Engineer: A phenylalanine juts from a helix of our target, a GCN5-related N-acetyltransferase from Sphaerobacter, and a 70-residue minibinder is designed to cover it.

Target: MSSTDTGIAVAHEVIERHSFALLEATRIYHTVWPDPNTRYVDVVAMLNRHAGYPGFAGLLARESTGRAVAMAYGHTTCPGQWWHDRVEPELPPESAGWLDDCFVLVELAVLPEYRRRGIARGLLERLLRSRTEARAALSTQEDNEPALALYAALGWRPIAGPMRFAPAGTPFVILGRELQGSW

Starting binder: MKEVIKLFKRLYRLYKRIKKLKKEENPDEEELERAKDEFDETLEKIAQYYDKDPKLFFKQVEKLNSIMRQ

In silico complex, binder last:
Amino acid sequence: MSSTDTGIAVAHEVIERHSFALLEATRIYHTVWPDPNTRYVDVVAMLNRHAGYPGFAGLLARESTGRAVAMAYGHTTCPGQWWHDRVEPELPPESAGWLDDCFVLVELAVLPEYRRRGIARGLLERLLRSRTEARAALSTQEDNEPALALYAALGWRPIAGPMRFAPAGTPFVILGRELQGSW
Amino acid sequence: MKEVIKLFKRLYRLYKRIKKLKKEENPDEEELERAKDEFDETLEKIAQYYDKDPKLFFKQVEKLNSIMRQ
């Protein structure tokens, strides 16, 4: 099946460290998540660091003129990584061990004018199809209804939370999905 | 403006150098690591120009991608 069944054709391109694709991913991130306290140089450093983690995988989506309009990436989550170490203690007994052999989806971003066209779904499905880990996980703000609806439609379910990453921060839910045998 | 264009051209040359070295059977590992470090440094400088003038950065990235895809 192609990624064009929802009315817009996009092509997927692998994001490699030390490539122009990584630079374009940083632009999309910074556009989608504007924060006056975050400089673009900080975004570049962050994605560069993530691209160096074991099991890193990322995809750009380009529309027909070649413009990059969306991106997604993640990596194998491991003890010692900030996200892993904050989330693992919050797993209830029924989710114990979820982060063993697990791909964490770190970012999924679509430029505003390209949303609701199946691009996010296509990126996520293609990205996860490439993974050999048994499970995937992500965190998202509990009030992010569009993201929650997307993930539920794609078979993700709550595995922990709500939890806060910062003492006064917005609560996040932790979602998980089994990867093997579901494609 | 001219300085930003020079940085993008340097990034492109470094990208090509890294790809060439990775394809070699016995690459000079010191040269590869230097090229990767220089790529990251060049990328940081480009990002600093974005922080000063976001419209210019956006325009240059789209232009370079159009040229590189031909």
């Amino acid at each position: 099946m192609s990624s064009t069944d929802t009315g817009i054709a996009v092509a997927h391109e692998v994001i490699e460290r030390h490539s122009f694709a990584l630079l374009e991913a940083t632009r999309i991130y910074h556009t989608v998540w504007p924060d006056p306290n975050t400089r673009y140089v900080d975004v570049v450093a962050m994605l560069n660091r993530h691209a160096g983690y074991p099991g890193f995988a990322g995809l750009l989506a380009r529309e027909s003129t070649g413009r990059a309009v969306a991106m997604a990436y993640g990596h194998t989550t491991c003890p010692g990584q900030w996200w892993h170490d904050r989330v693992e203690p919050e797993l209830p007994p029924e989710s114990a061990g979820w982060l063993d052999d697990c791909f964490v989806l770190v970012e999924l971003a679509v430029l505003p004018e390209y949303r609701r066209r199946g691009i996010a779904r296509g990126l996520l499905e293609r990205l996860l199809r490439s993974r050999t880990e048994a499970r995937a996980a992500l965190s998202t703000q509990e009030d992010n209804e569009p993201a929650l609806a997307l993930y539920a439609a794609l078979g993700w379910r709550p595995i922990a939370g709500p939890m806060r990453f910062a003492p006064a921060g917005t609560p996040f839910v932790i979602l998980g999905r089994e990867l093997q045998g579901s494609w | 403006m001219k300085e930003v264009i020079k940085l993008f051209k340097r990034l492109y040359r470094l990208y090509k150098r890294i790809k060439k070295l990775k394809k070699e059977e016995n690459p000079d590992e010191e040269e590869l690591e230097r090229a990767k470090d220089e790529f990251d440094e060049t990328l940081e400088k480009i990002a600093q120009y974005y922080d000063k003038d976001p419209k210019l950065f956006f325009k240059q990235v789209e232009k370079l991608n159009s040229i590189m895809r031909q």

Analyst: That is target Phe20. Every structure and outcome here comes from computation, not from an assay.

Engineer: The first trial makes binder mutations Leu11Lys, Leu64Pro and Arg69Asn. Both leucines, in helix 1 and the tail, touch target Phe20, while Arg69 lies near the like-charged target Arg62. Any binding penalty?

Analyst: Yes, a large predicted penalty, with no reliable placement of the binder. Losing the leucines' nonpolar cover over Phe20 may outweigh any relief from repulsion.

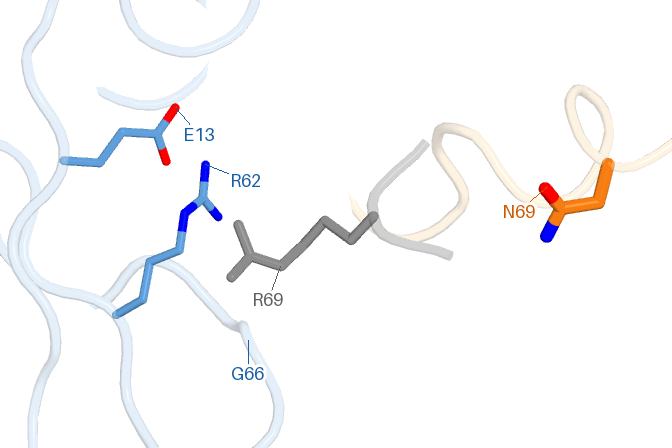
Arg69Asn overlaid on the earlier pose near target Glu13, Arg62 and Gly66, with the old side chain gray, the new one orange and target residues blue. Each close-up shows one of several predicted models, with close polar atoms joined by dashes; some don't hold up in repeat predictions, and the text doesn't count them.

Engineer: Next are Asp40Asn, Phe58Thr and Asn65Leu. Asp40 forms a salt bridge with target Arg17 and a hydrogen bond with Asn48. Phe58 meets target Arg27, and Asn65 hydrogen-bonds to target Glu24. True or false: this variant binds less tightly than the running best.

Analyst: True, it is predicted to bind less tightly, and its pose is uncertain. A charge, a ring and a hydrogen-bonding group go together, and any could matter.

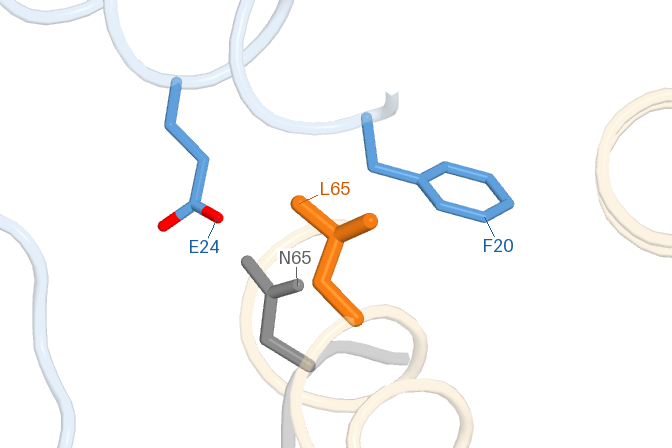
Asn65Leu beside target Phe20 and Glu24.

Engineer: Identify the impact of Lys36His and Asn65Phe. Lys36, in helix 2, rests against target His18, and Asn65 is the partner of target Glu24.

Analyst: Predicted binding strength decreases, without a dependable pose. Like leucine, phenylalanine cannot hydrogen-bond to Glu24, a possible shared cause, though neither is tried alone.

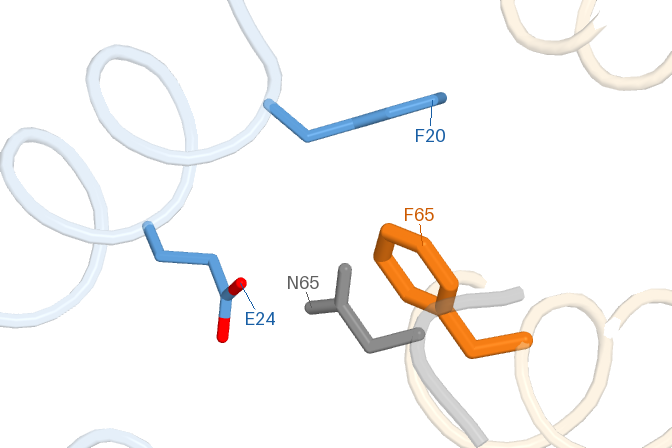
Asn65Phe beside target Phe20 and Glu24.

Engineer: Take Leu43Ile, Phe57Met and Arg69Ala. Leu43 touches target Leu23 and Val44, Phe57 touches target Leu23 and Tyr40, and Arg69 neighbors target Arg62. Does this variant bind less or more avidly?

Analyst: Far less avidly, by prediction, and the pose is unresolved. Altered branching and a lost ring may spoil the fit around Leu23 even though both positions stay hydrophobic.

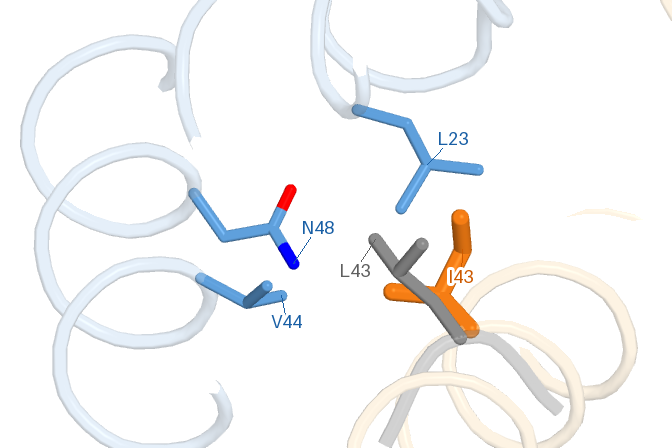
Leu43Ile among target Leu23, Val44 and Asn48.

Engineer: Ile18, in helix 1, contacts target His18, and Gln48, in helix 2, contacts target Val41. Any penalty from Ile18Tyr and Gln48Val?

Analyst: Yes, a heavy computed penalty, with no trustworthy pose. Tyrosine might crowd His18, or valine might suit the helix poorly, but there are no contacts to decide it.

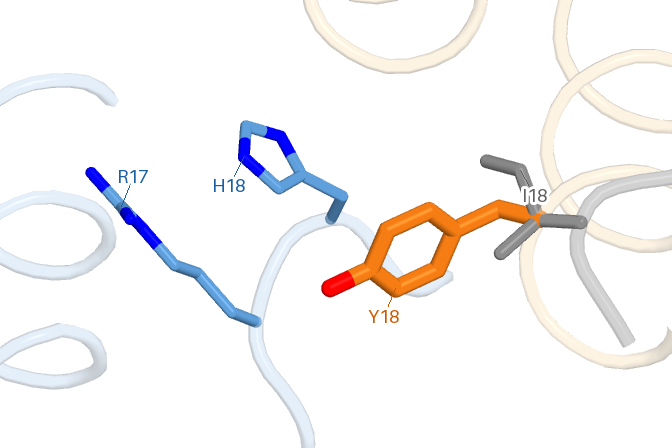
Ile18Tyr near target Arg17 and His18.

Engineer: Now Tyr15His and Glu62Thr. Tyr15 lies against target Ser19 and Phe20, and Glu62 forms a salt bridge with target Arg67. True or false: binding is weaker than for the running best.

Analyst: True, it is modelled as weaker, and the placement is doubtful. The smaller ring or the missing charge could be responsible. The starting design remains the running best.

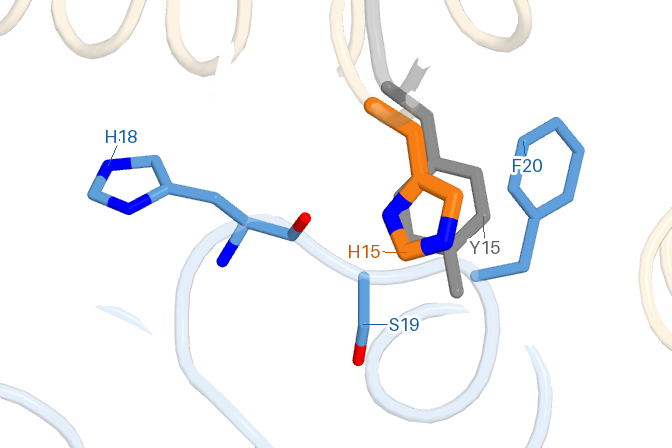
Tyr15His near target His18, Ser19 and Phe20.

Engineer: Identify the impact of Ala47Val and Val61Leu. Ala47, in helix 2, faces target Tyr40, Val41 and Val44. Val61, in helix 3, touches target Leu23.

Analyst: Predicted binding strength increases greatly, and both mutations carry forward. Val47 keeps Tyr40 and Val41, Leu61 keeps Leu23, and binder Pro54 now reaches Tyr40. Contacts with Val44 fade, among others. Larger nonpolar side chains probably fill the interface better, though neither can take sole credit.

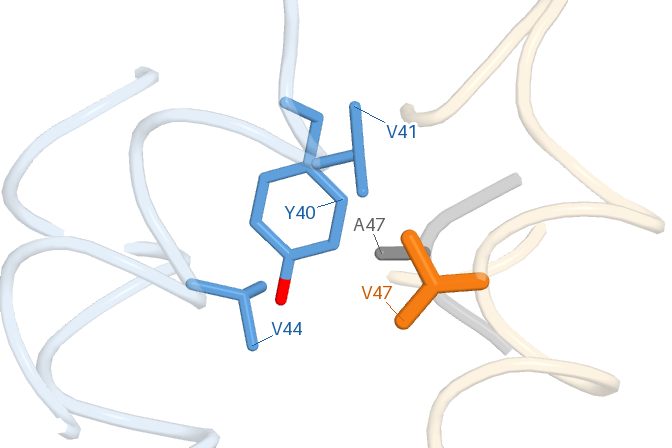
Ala47Val with target Tyr40, Val41 and Val44.

Engineer: Then Asp51Pro and Leu61Val. Asp51, in a loop, now only grazes target Arg39 and Val41, while Leu61 meets target Leu23. Less or more avid binding?

Analyst: Much less avid, in the prediction. Pro51 brushes target Tyr40, Val61 still reaches Leu23, and binder Tyr12 loses target Phe20, despite gains elsewhere. This fits a preference for leucine at 61, but proline could also distort the loop.

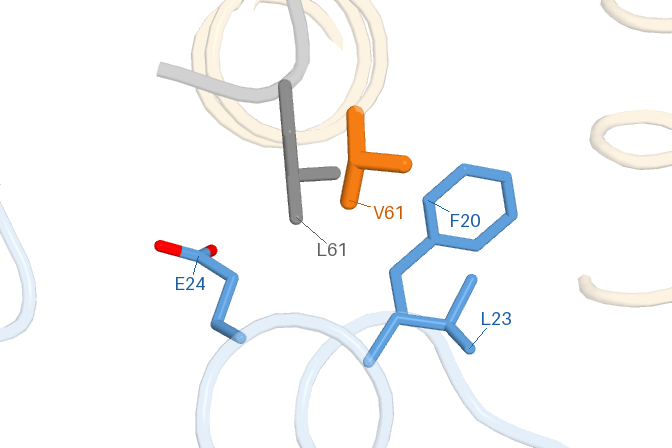
Leu61Val with target Phe20, Leu23 and Glu24.

Engineer: Any penalty from Lys36Met and Lys52Asn? Lys36 touches target His18, and Lys52, in the loop, has no lasting partner.

Analyst: Yes, a predicted penalty. Met36 still touches His18, Asn52 stays free, and some contacts appear elsewhere, so the contacts don't explain it.

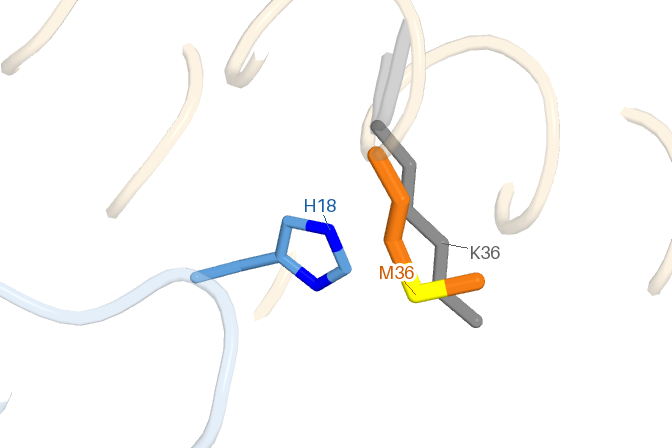
Lys36Met beside target His18.

Engineer: Consider Phe39Tyr, Val47Gln and Leu64Tyr. Phe39, in helix 2, touches target His18, Val47 touches target Tyr40 and Val41, and Leu64 now has no steady contact. True or false: this variant binds less tightly.

Analyst: False, it is predicted to bind more tightly and becomes the running best. Tyr39 adds a hydrogen bond to the backbone of His18. Gln47 makes one to the backbone of Val41 and touches target Arg39, while Tyr64 reaches target Phe20. The pose shifts, and binder Asp40 loses its salt bridge. Polar tips that reach the backbone, plus a ring against Phe20, plausibly help together.

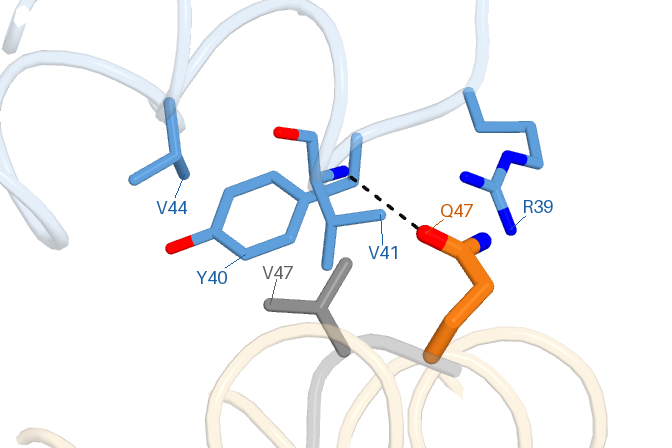
Val47Gln with target Arg39, Tyr40, Val41 and Val44.

Engineer: Identify the impact of Leu43Ile and Tyr50Trp. Leu43 now contacts target Val41 and Val44, and Tyr50, also in helix 2, leans on target Tyr40.

Analyst: Computed binding strength falls sharply, leaving no credible pose. Both variants with Ile43 fare badly, hinting that its branching fits poorly, although tryptophan may also crowd Tyr40.

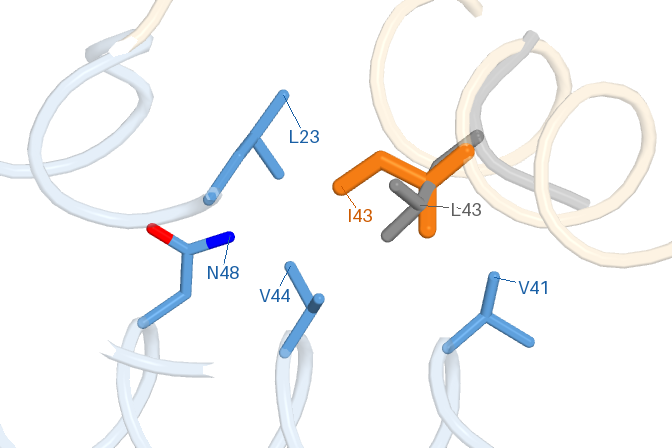
Leu43Ile overlaid on the earlier pose near target Leu23, Val41, Val44 and Asn48.

Engineer: What about Lys19Leu and Leu61Phe? Lys19, in helix 1, forms a salt bridge with target Glu16, and Leu61 touches target Phe20 and Leu23. Less or more avid?

Analyst: The variant is expected to bind far less avidly, and its position is unclear. Leucine cannot pair with Glu16, and phenylalanine may be too bulky at 61.

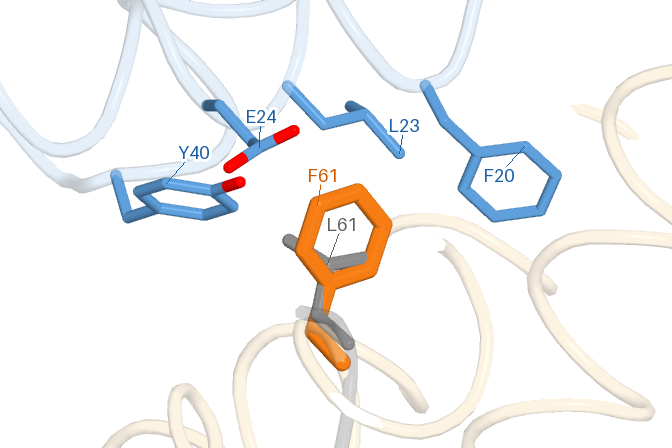
Leu61Phe among target Phe20, Leu23, Glu24 and Tyr40.

Engineer: Phe57, in helix 3, rests on target Tyr40, and Arg69 still neighbors target Arg62. Any penalty from Phe57Trp and Arg69His?

Analyst: Yes, a large one is predicted, with no settled pose. Tryptophan may overfill the space by Tyr40. Every replacement of Arg69 comes in a losing variant, but always with other mutations, so its role stays open.

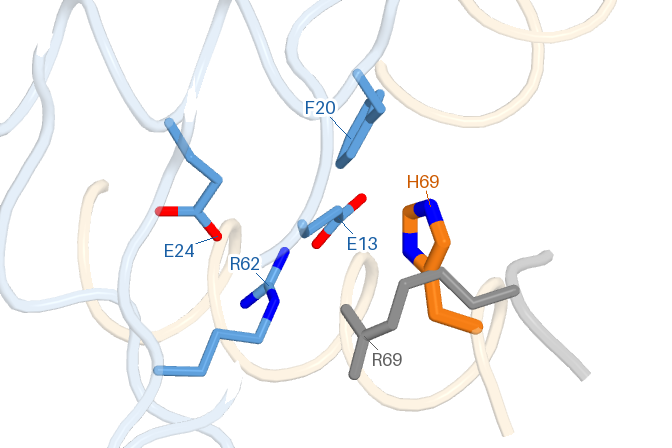
Arg69His near target Glu13, Phe20, Glu24 and Arg62.

Engineer: Next are Leu11Tyr and Tyr39Leu. Leu11 touches target Phe20, and Tyr39 lies against target His18 and hydrogen-bonds to its backbone. True or false: this variant binds less tightly.

Analyst: True, far less tightly in the model. Tyr11 trades Phe20 for a hydrogen bond to target Asn48. Leu39 makes no stable contact, and binder Ile18 also loses His18. A looser hold on both target rings is the likely cause.

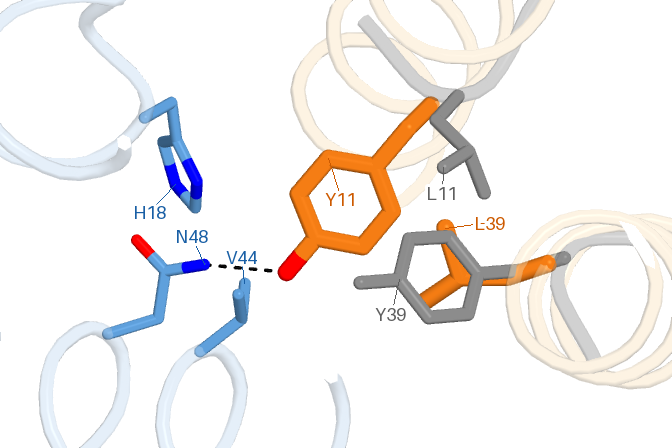
Leu11Tyr and Tyr39Leu near target His18, Val44 and Asn48, with the old binder overlaid on the new pose.

Engineer: Identify the impact of Lys19Arg and Tyr50Thr. Lys19 pairs with target Glu16, and Tyr50 touches target Tyr40.

Analyst: Predicted binding strength increases, and both mutations are kept. Thr50 hydrogen-bonds to Tyr40, while Arg19 has no steady partner. As the pose shifts, binder Lys22 takes over Glu16, Tyr15 returns to target Phe20, and Lys36 regains target His18. A small polar residue may let the binder settle better against Tyr40, though the mutations are not separated.

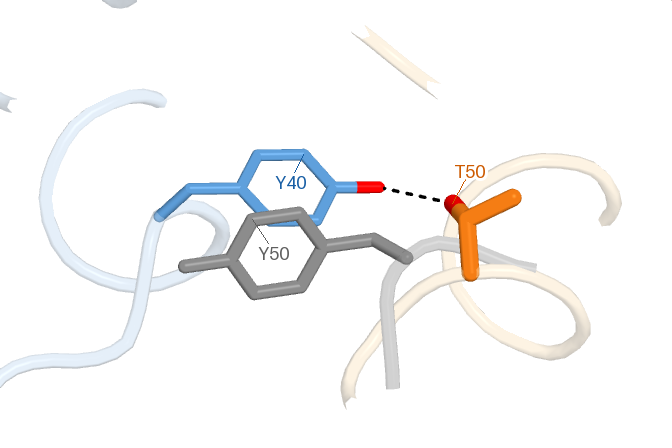
Tyr50Thr beside target Tyr40, with the old binder overlaid on the new pose.

Engineer: Which design is best overall?

Analyst: That last one, which carries Lys19Arg, Phe39Tyr, Ala47Gln, Tyr50Thr, Val61Leu and Leu64Tyr. It is predicted to bind far better than the start, with a confidently modelled interface.

Final binder: MKEVIKLFKRLYRLYKRIRKLKKEENPDEEELERAKDEYDETLEKIQQYTDKDPKLFFKQLEKYNSIMRQ

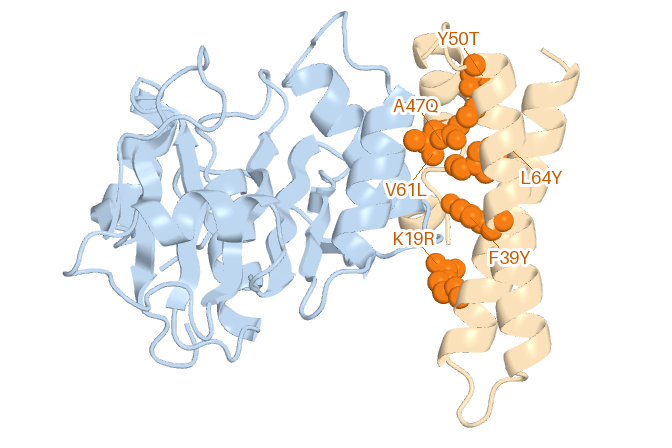
The final complex, with the target pale blue, the binder pale orange and side chains that differ from the start as orange spheres.

Engineer: What does this target want from a binder?

Analyst: The predictions favor nonpolar and aromatic cover for target Phe20, supplied by binder Leu11, Tyr12, Tyr15, Leu61 and Tyr64. Target Leu23 takes binder Leu43, Phe57 and Leu61, and target His18 takes Ile18, Lys36 and Tyr39. Around target Tyr40, they favor a mix: binder Pro54, Phe57 and Phe58 for packing, a long polar Gln47, and a small hydrogen-bonding Thr50. At the edges, binder Lys22 and Asp51 complement the charges of target Glu16 and Arg39.

They disfavor variants with charge or proline beside Phe20, isoleucine at binder position 43, tryptophan at 50 or 57, valine or phenylalanine in place of Leu61, or a hydrophobic residue at 65. Every trial combines mutations, so each single-position preference is an inference.